# Designing a minibinder for a Cloacibacterium IPExxxVDY family protein

Target, an IPExxxVDY family protein from Cloacibacterium: MLKNKKIFLDLEDDEPMDIGLLRLAKKLPDHEIFFEINKINPFQFVRTDDLKIKQFCFTKFEGYHKETKNCYSIVSNKSAPLRKKTDNELFAQTEEIKFLMPKNKDVDYIIYAKDSFKDFSLILLPENIMFQIQDFSLQPNSELYKLINYYE

Starting binder: MLEVRVEKEDGKLRIYIQMKNLELGFIYSEEEAEELLEFLGRFEDPEIKEAYERLKKALEEVRQ

Co-folded model of the target and the binder:
């Protein structure tokens, strides 16, 4: 007797993805946060090209743990705000912001590992500025899953 | 060995700083680069002070 969920779980392309959710205890800019993270880790996160969805940009940092060969990406959940510059519109001066995980707007950063062993406990976090990483199972039908798996 | 590099790329600044036990890599607007410089300027550590001075000089050179 086969259940539909078990059949879909056997498909390689449809399996959930494990990611990490990071929440700040303290609001700091990226360079201060990653300065503190890099101070206590045996590997270093450095900013790379932004993750882009249409016109929205999300800051991304990459780190390589040489001994375990884990390659981690940490990306902002919240995009840089977009501002329209037009002199002809009365309502054109609003800022637009997007979230990678709009149901979880309290999350500040998302951690993922592409083609690497997924052990987020290897990343040491400064307890005075952030909470423990929350493990999260990202479903195949989400936009973020598609972005990480197919477009990065 | 201390290394500081700044390169202008498509209206942004690619900044790389390598200290003895700390590596920092950033891609910034000019405003964000000034915030980084101000942050580094808060430290008493001699290596960070030298990184601050080299970053300040490199940012000035890129603006010419």
């Amino acid at each position: 007797m086969l259940k539909n969920k078990k059949i879909f779980l056997d498909l390689e392309d449809d399996e959930p993805m494990d990611i990490g959710l990071l929440r700040l205890a303290k609001k700091l800019p990226d360079h201060e946060i990653f300065f503190e993270i890099n101070k206590i880790n045996p590997f270093q996160f450095v900013r790379t090209d932004d993750l882009k969805i249409k016109q929205f940009c999300f800051t991304k940092f990459e780190g390589y743990h040489k001994e375990t060969k884990n390659c981690y990406s940490i990306v902002s959940n919240k995009s840089a705000p977009l501002r329209k510059k037009t002199d002809n519109e009365l309502f054109a001066q609003t800022e637009e912001i997007k979230f990678l995980m709009p149901k979880n707007k309290d999350v500040d950063y998302i951690i993922y590992a592409k083609d690497s062993f997924k052990d987020f406990s290897l990343i040491l976090l400064p307890e005075n500025i952030m909470f423990q990483i929350q493990d999260f199972s990202l479903q195949p039908n989400s936009e973020l899953y598609k972005l990480i798996n197919y477009y990065e | 060995m201390l290394e500081v590099r700044v390169e202008k790329e498509d209206g942004k600044l690619r900044i790389y700083i390598q200290m003895k036990n700390l590596e920092l890599g950033f891609i910034y607007s000019e405003e964000e680069a000034e915030e980084l410089l101000e942050f580094l300027g808060r430290f008493e550590d001699p290596e960070i002070k030298e990184a601050y001075e080299r970053l300040k000089k490199a940012l000035e050179e890129v603006r010419q």

All structures and binding changes here are computed predictions, not laboratory measurements.

## Strand 3 and the binder's helices

Q: Binder Y28, in strand 3, grazes target H31 and R47. What is the expected outcome of Y28K?

A: Binding is likely impaired relative to the parent, the best design so far. No reliable pose emerges, so contacts cannot explain why.

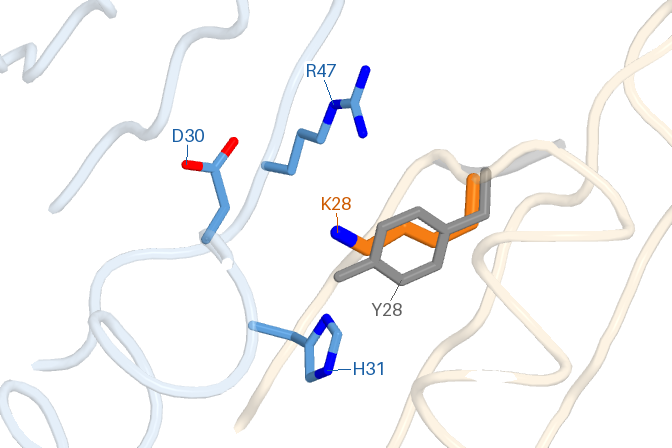
Y28K overlaid on the parent's pose near target D30, H31 and R47, with the old side chain gray, the new orange and the target blue. Each close-up shows one of several predicted models, with close polar atoms joined by dashes; the discussion ignores those that don't recur across predictions.

Q: Binder G25 hydrogen-bonds to target R47, backbone to backbone, L36 packs against target H31, and I48 brushes target F35. Does G25N/L36F/I48V loosen the hold?

A: Yes, the predicted hold is reduced, and the pose is uncertain. Larger side chains at 25 or 36 may crowd the interface.

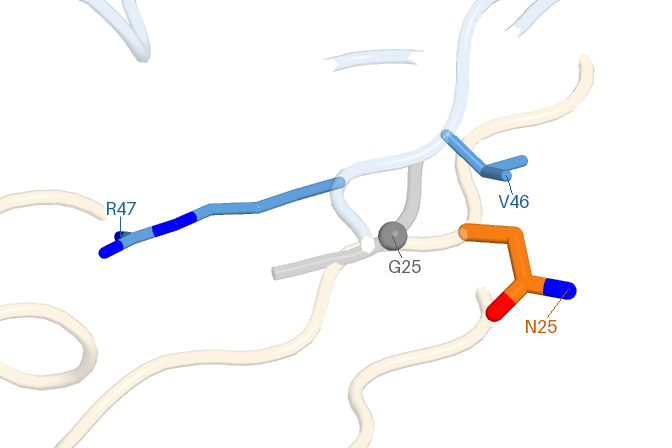
G25N beside target V46 and R47.

Q: Binder L22 rests on target F35, N38 and K39, binder F26 on target H31 and F61, and binder F39 on target H31, E32 and F35. Which way does L22Y/F26L/F39M move binding?

A: Downward, by prediction, with no dependable pose. Losing both phenylalanine rings may cost packing around target H31.

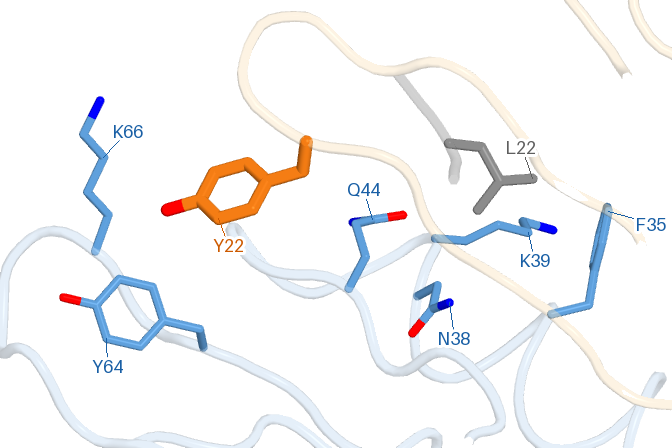
L22Y overlaid on the parent's pose near target F35, N38 and K39.

Q: What is expected of G25I/F26D/I48M, which changes the binder's backbone-bonded glycine, its ring against target H31 and F61, and its light contact with target F35?

A: Binding is likely impaired, and placement is unclear. Burying aspartate could be costly, as could a branched side chain at 25.

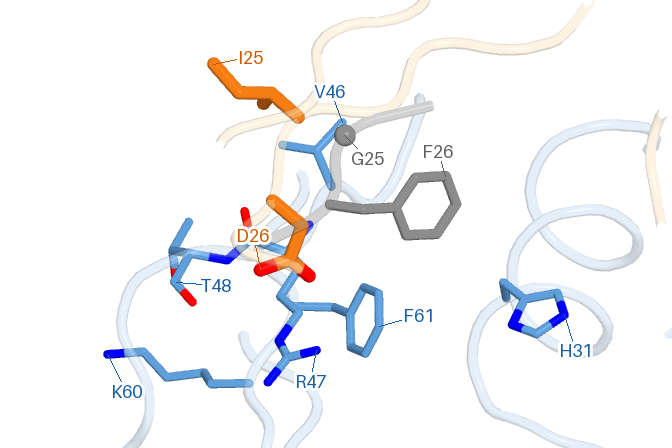
F26D and G25I overlaid on the parent's pose near target H31, R47 and F61.

Q: Binder E23 makes backbone hydrogen bonds with target N38 and Q44 and lies against Q44 and V46. Binder L24 covers target F35, while I27 bonds to target R47 and touches T48. Does E23D/L24K/I27T weaken the grip?

A: Yes, the modelled grip weakens, without a settled pose. Replacing two hydrophobic strand residues with polar ones is a plausible cause.

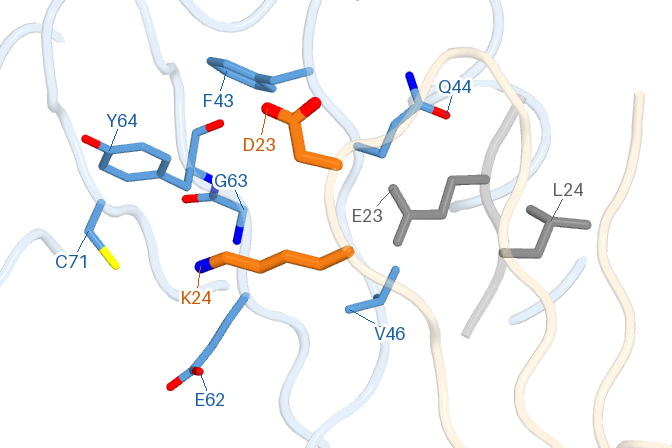
E23D and L24K overlaid on the parent's pose near target Q44 and V46.

Q: Binder F26 meets target H31 and F61, binder E32 skims target R47, and binder F43 leans on target F35. In which direction does F26M/E32I/F43L shift binding?

A: Predicted binding deteriorates, and the pose is unresolved. Aromatic surface is lost again, though no single change can be blamed.

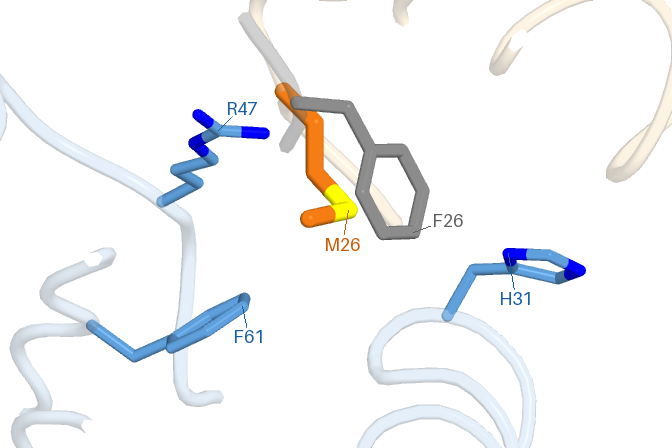
F26M beside target H31, R47 and F61.

## The loop and its entry into strand 3

Q: Binder N21 grazes target Q44, E23 bonds with target N38 and Q44, and binder E35 brushes target H31. What should we expect from N21R/E23T/E35A?

A: Binding is likely improved, and this design becomes the parent. T23 keeps the backbone bonds but leaves target V46, while R21 and A35 remain peripheral. Binder E32 gains a salt bridge with target R47, and binder I48 settles against target F35. Threonine's preference for strands may help, as may shedding negative charge, but the credit is shared.

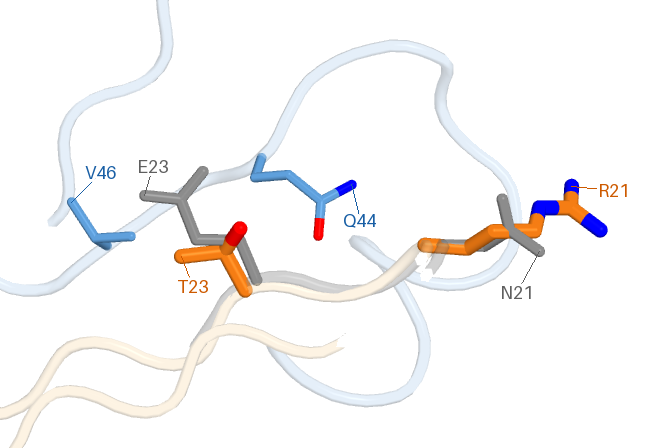
E23T and N21R beside target Q44 and V46.

Q: Binder L22, in the loop, lies across target F35, N38 and K39. Does L22Q reduce the hold?

A: Yes, the computed hold is reduced. Q22 reaches the same residues, but binder I48 loses its packing against target F35. A polar amide probably suits this aromatic patch less well than leucine.

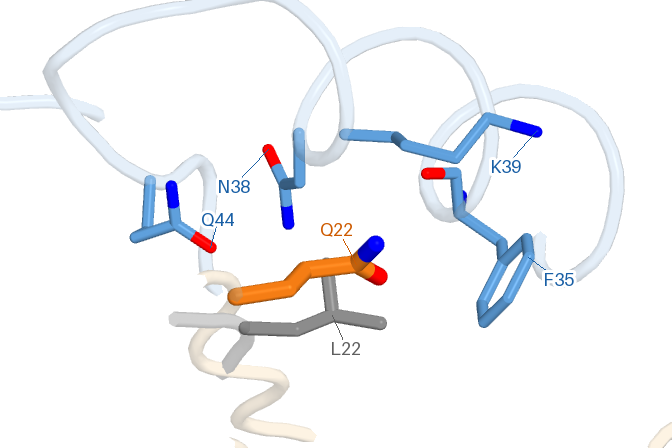
L22Q beside target F35, N38 and K39.

Q: Binder L24 also sits against target F35. Which way does L24A take binding?

A: Downward in the prediction, leaving no trustworthy pose. Alanine is probably too short to cover the ring.

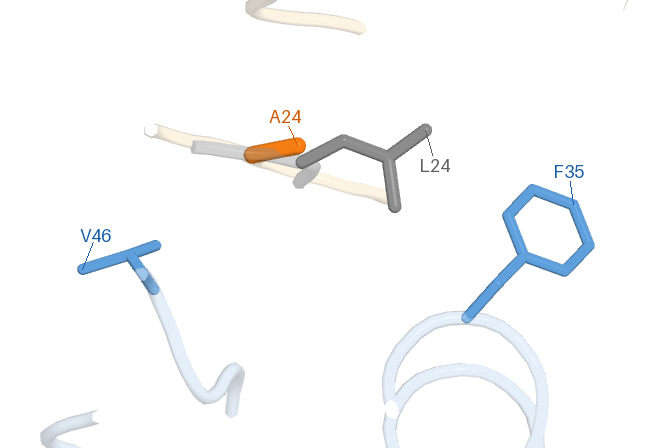
L24A beside target F35 and V46.

Q: Binder K12 has no lasting target contact, T23 bonds with target N38 and Q44, and F26 meets target H31 and F61. What is the expected result of K12F/T23E/F26I?

A: Binding is likely impaired. F12 stays out of contact, E23 touches only target V46, and I26 shifts to target R47. Binder G25 loses its backbone bond and I27 leaves target T48, suggesting that the strand slips.

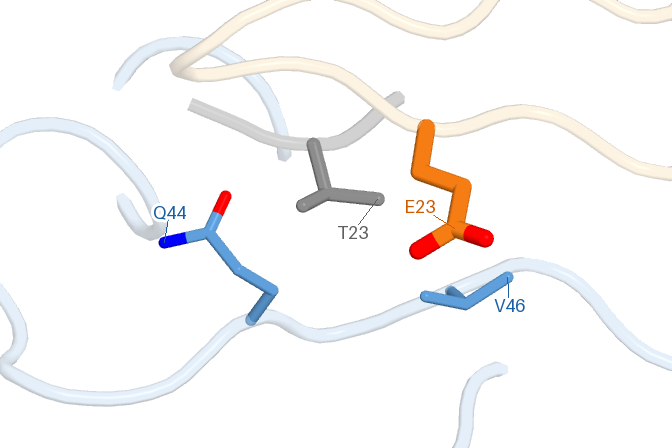
T23E beside target Q44 and V46.

Q: Binder T23 bonds with target N38 and Q44, I27 engages target R47 and T48, and Y28 skims target H31 and R47. Does T23E/I27Q/Y28T loosen the grip?

A: Yes, the predicted grip is far weaker, with no credible pose. Losing β-branched residues at 23 and 27 may destabilize the strand.

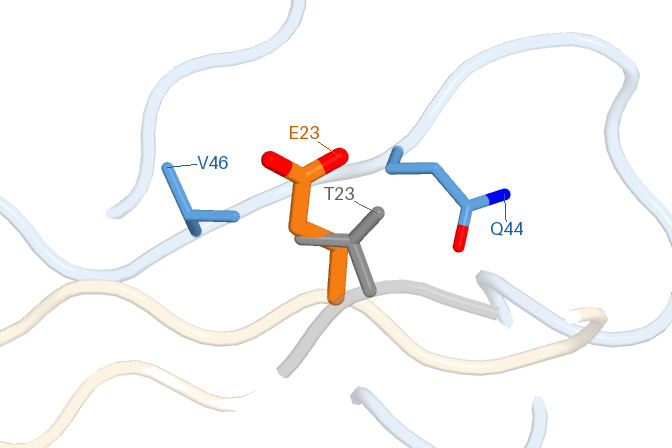
T23E overlaid on the parent's pose near target Q44 and V46.

Q: Binder L22 and F43 both contact target F35, and G25 pairs with the backbone of target R47. Where does L22V/G25S/F43Y send binding?

A: Downward, as modelled. S25 keeps the backbone bond and touches target V46, while Y43 stays on target F35 and hydrogen-bonds to target E36. However, V22 no longer reaches target N38, and binder I27 and I48 lose packing against target T48 and F35, respectively. These losses seem to outweigh the gains.

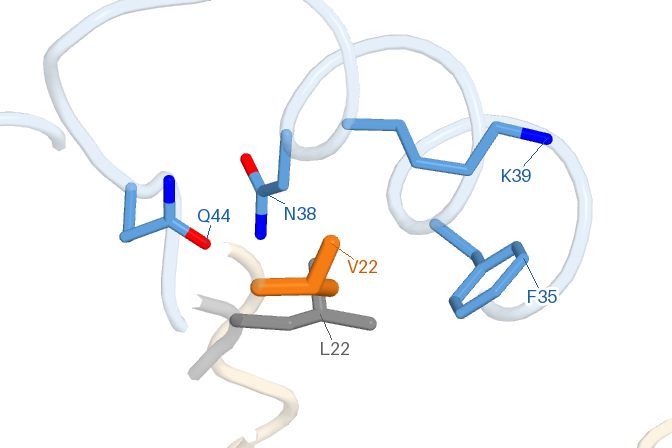
L22V beside target F35, N38 and K39.

## Around target H31

Q: Binder L36, in helix 1, packs against target H31. What outcome is expected for L36S?

A: Binding is likely comparable, and the parent stays. S36 still touches H31, and binder L40 gains packing against target F35, while binder E32 loses its salt bridge. Leucine's bulk appears dispensable here.

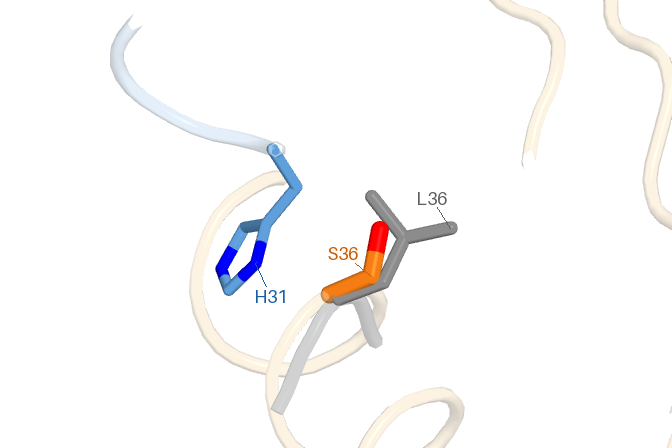
L36S beside target H31.

Q: Does L36E, replacing that same leucine against target H31, weaken the hold?

A: Yes, the predicted hold drops sharply, and no clear pose remains. Since serine is tolerated, the likely problem is a partly buried negative charge, perhaps repelled by target D30 and E32.

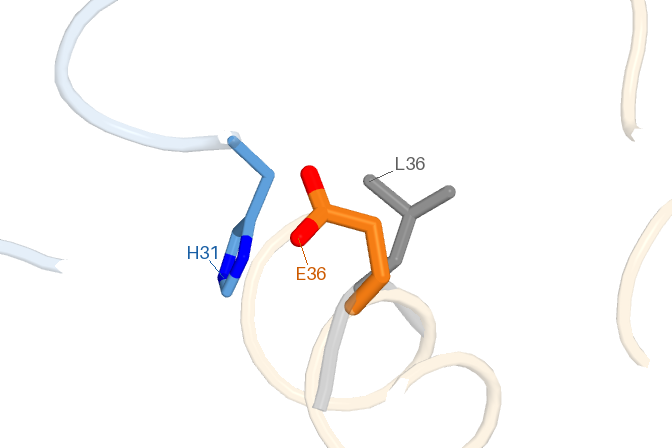
L36E overlaid on the parent's pose near target H31.

Q: Binder R21 grazes target Q44, I27 engages target R47 and T48, and F39 spans target H31, E32 and F35. Which way does R21T/I27Y/F39I move binding?

A: Steeply downward, by prediction, with placement uncertain. Isoleucine may fail to span the target helix as phenylalanine does, though the other changes could contribute.

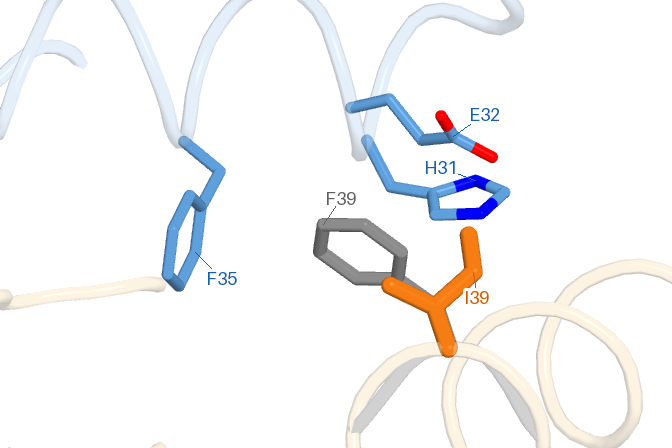
F39I overlaid on the parent's pose near target H31, E32 and F35.

Q: Binder Y28 still only skims target H31 and R47. What is expected of Y28K in the present parent?

A: Binding is likely much improved, and this becomes the new parent. K28 forms a salt bridge with target D30, and both hydrogen-bonds to and lies along target H31. Binder R14 bonds to the backbone of target R47, and I27 moves from target T48 onto R47. Binder L22 leaves target K39, and binder E32 loses its salt bridge.

Lysine offers a charged tip for the aspartate and a hydrocarbon stem for the histidine. Yet the same change lowers predicted binding in the starting design, so its benefit depends on N21R/E23T/E35A, which may steady the pose enough for lysine to engage.

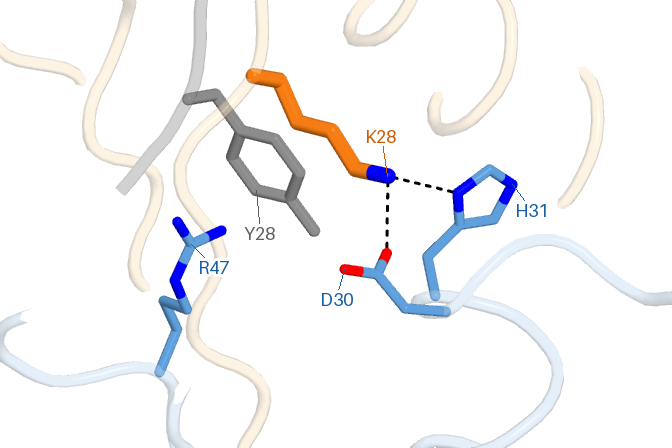
Y28K beside target D30, H31 and R47.

## Strand 3 and helix 1

Q: Binder F26 rests on target H31 and F61, I27 on target R47, and L40 lightly on target F35. Does F26A/I27L/L40I reduce the hold?

A: Yes, the modelled hold is greatly reduced, with no reliable pose. A cavity left by the ring is the likeliest explanation, although F26A is not tested alone.

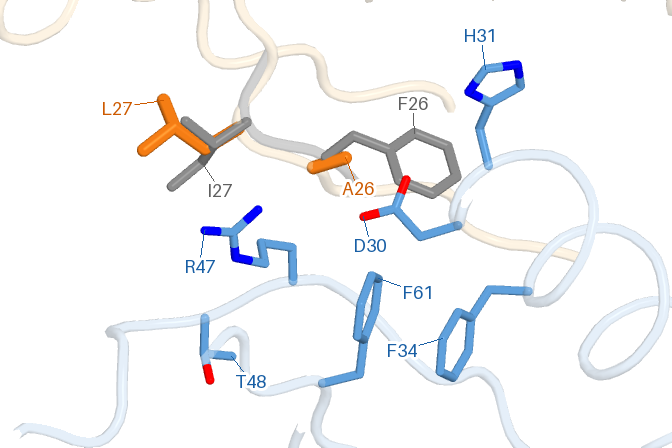
F26A and I27L overlaid on the parent's pose near target H31, R47 and F61.

Q: Binder L24 covers target F35, G25 pairs with target R47, and R42 forms a salt bridge with target E32. In which direction does L24M/G25I/R42Q shift binding?

A: Far downward in the prediction, and the pose is unresolved. Isoleucine may obstruct backbone pairing, and glutamine lacks the charge for the salt bridge.

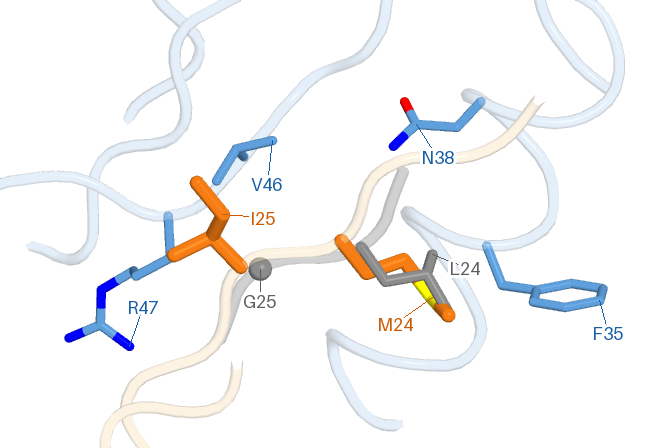
L24M and G25I overlaid on the parent's pose near target F35, V46 and R47.

Q: Binder A35 only brushes target H31. What is the expected outcome of A35R?

A: Binding is likely much impaired, with no dependable pose to explain it. Both glutamate and alanine can be accommodated here, so arginine's positive charge or greater length may be responsible.

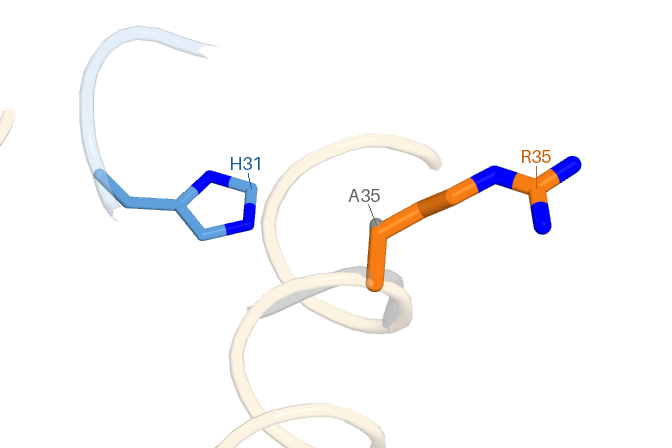
A35R overlaid on the parent's pose near target H31.

## What the target wants

The best design carries N21R/E23T/Y28K/E35A. It has a confidently modelled interface and is predicted to bind far better than the start.

Final binder: MLEVRVEKEDGKLRIYIQMKRLTLGFIKSEEEAEALLEFLGRFEDPEIKEAYERLKKALEEVRQ

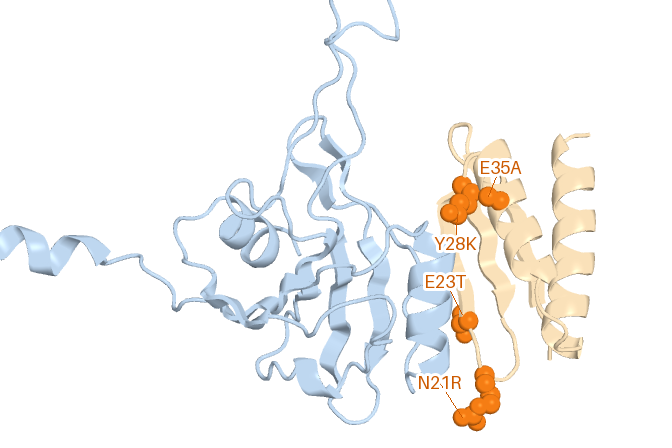
The whole final complex, with the target pale blue, the binder pale orange and the changed side chains as orange spheres.

The predictions favor a binder strand held by backbone hydrogen bonds, with T23 at target N38 and Q44, and glycine at 25 against target R47. Binder I27 and R14 also engage R47.

They favor hydrophobic cover for target F35 from binder L22, L24, F39, F43 and I48, and for target H31 from binder F26 and F39, with F26 also reaching target F61. Evidence for the two leucines comes from single changes, whereas the phenylalanines are only changed in combinations.

Positive charge is favored where it meets an acid: binder R42 at target E32 and, with N21R/E23T/E35A in place, binder K28 at target D30. Binder position 36 accepts leucine or serine.

In the binder, the predictions argue against glutamine at 22, alanine at 24, glutamate at 36 and arginine at 35 and, less certainly, against bulk at 25 or losing the rings at 26 and 39.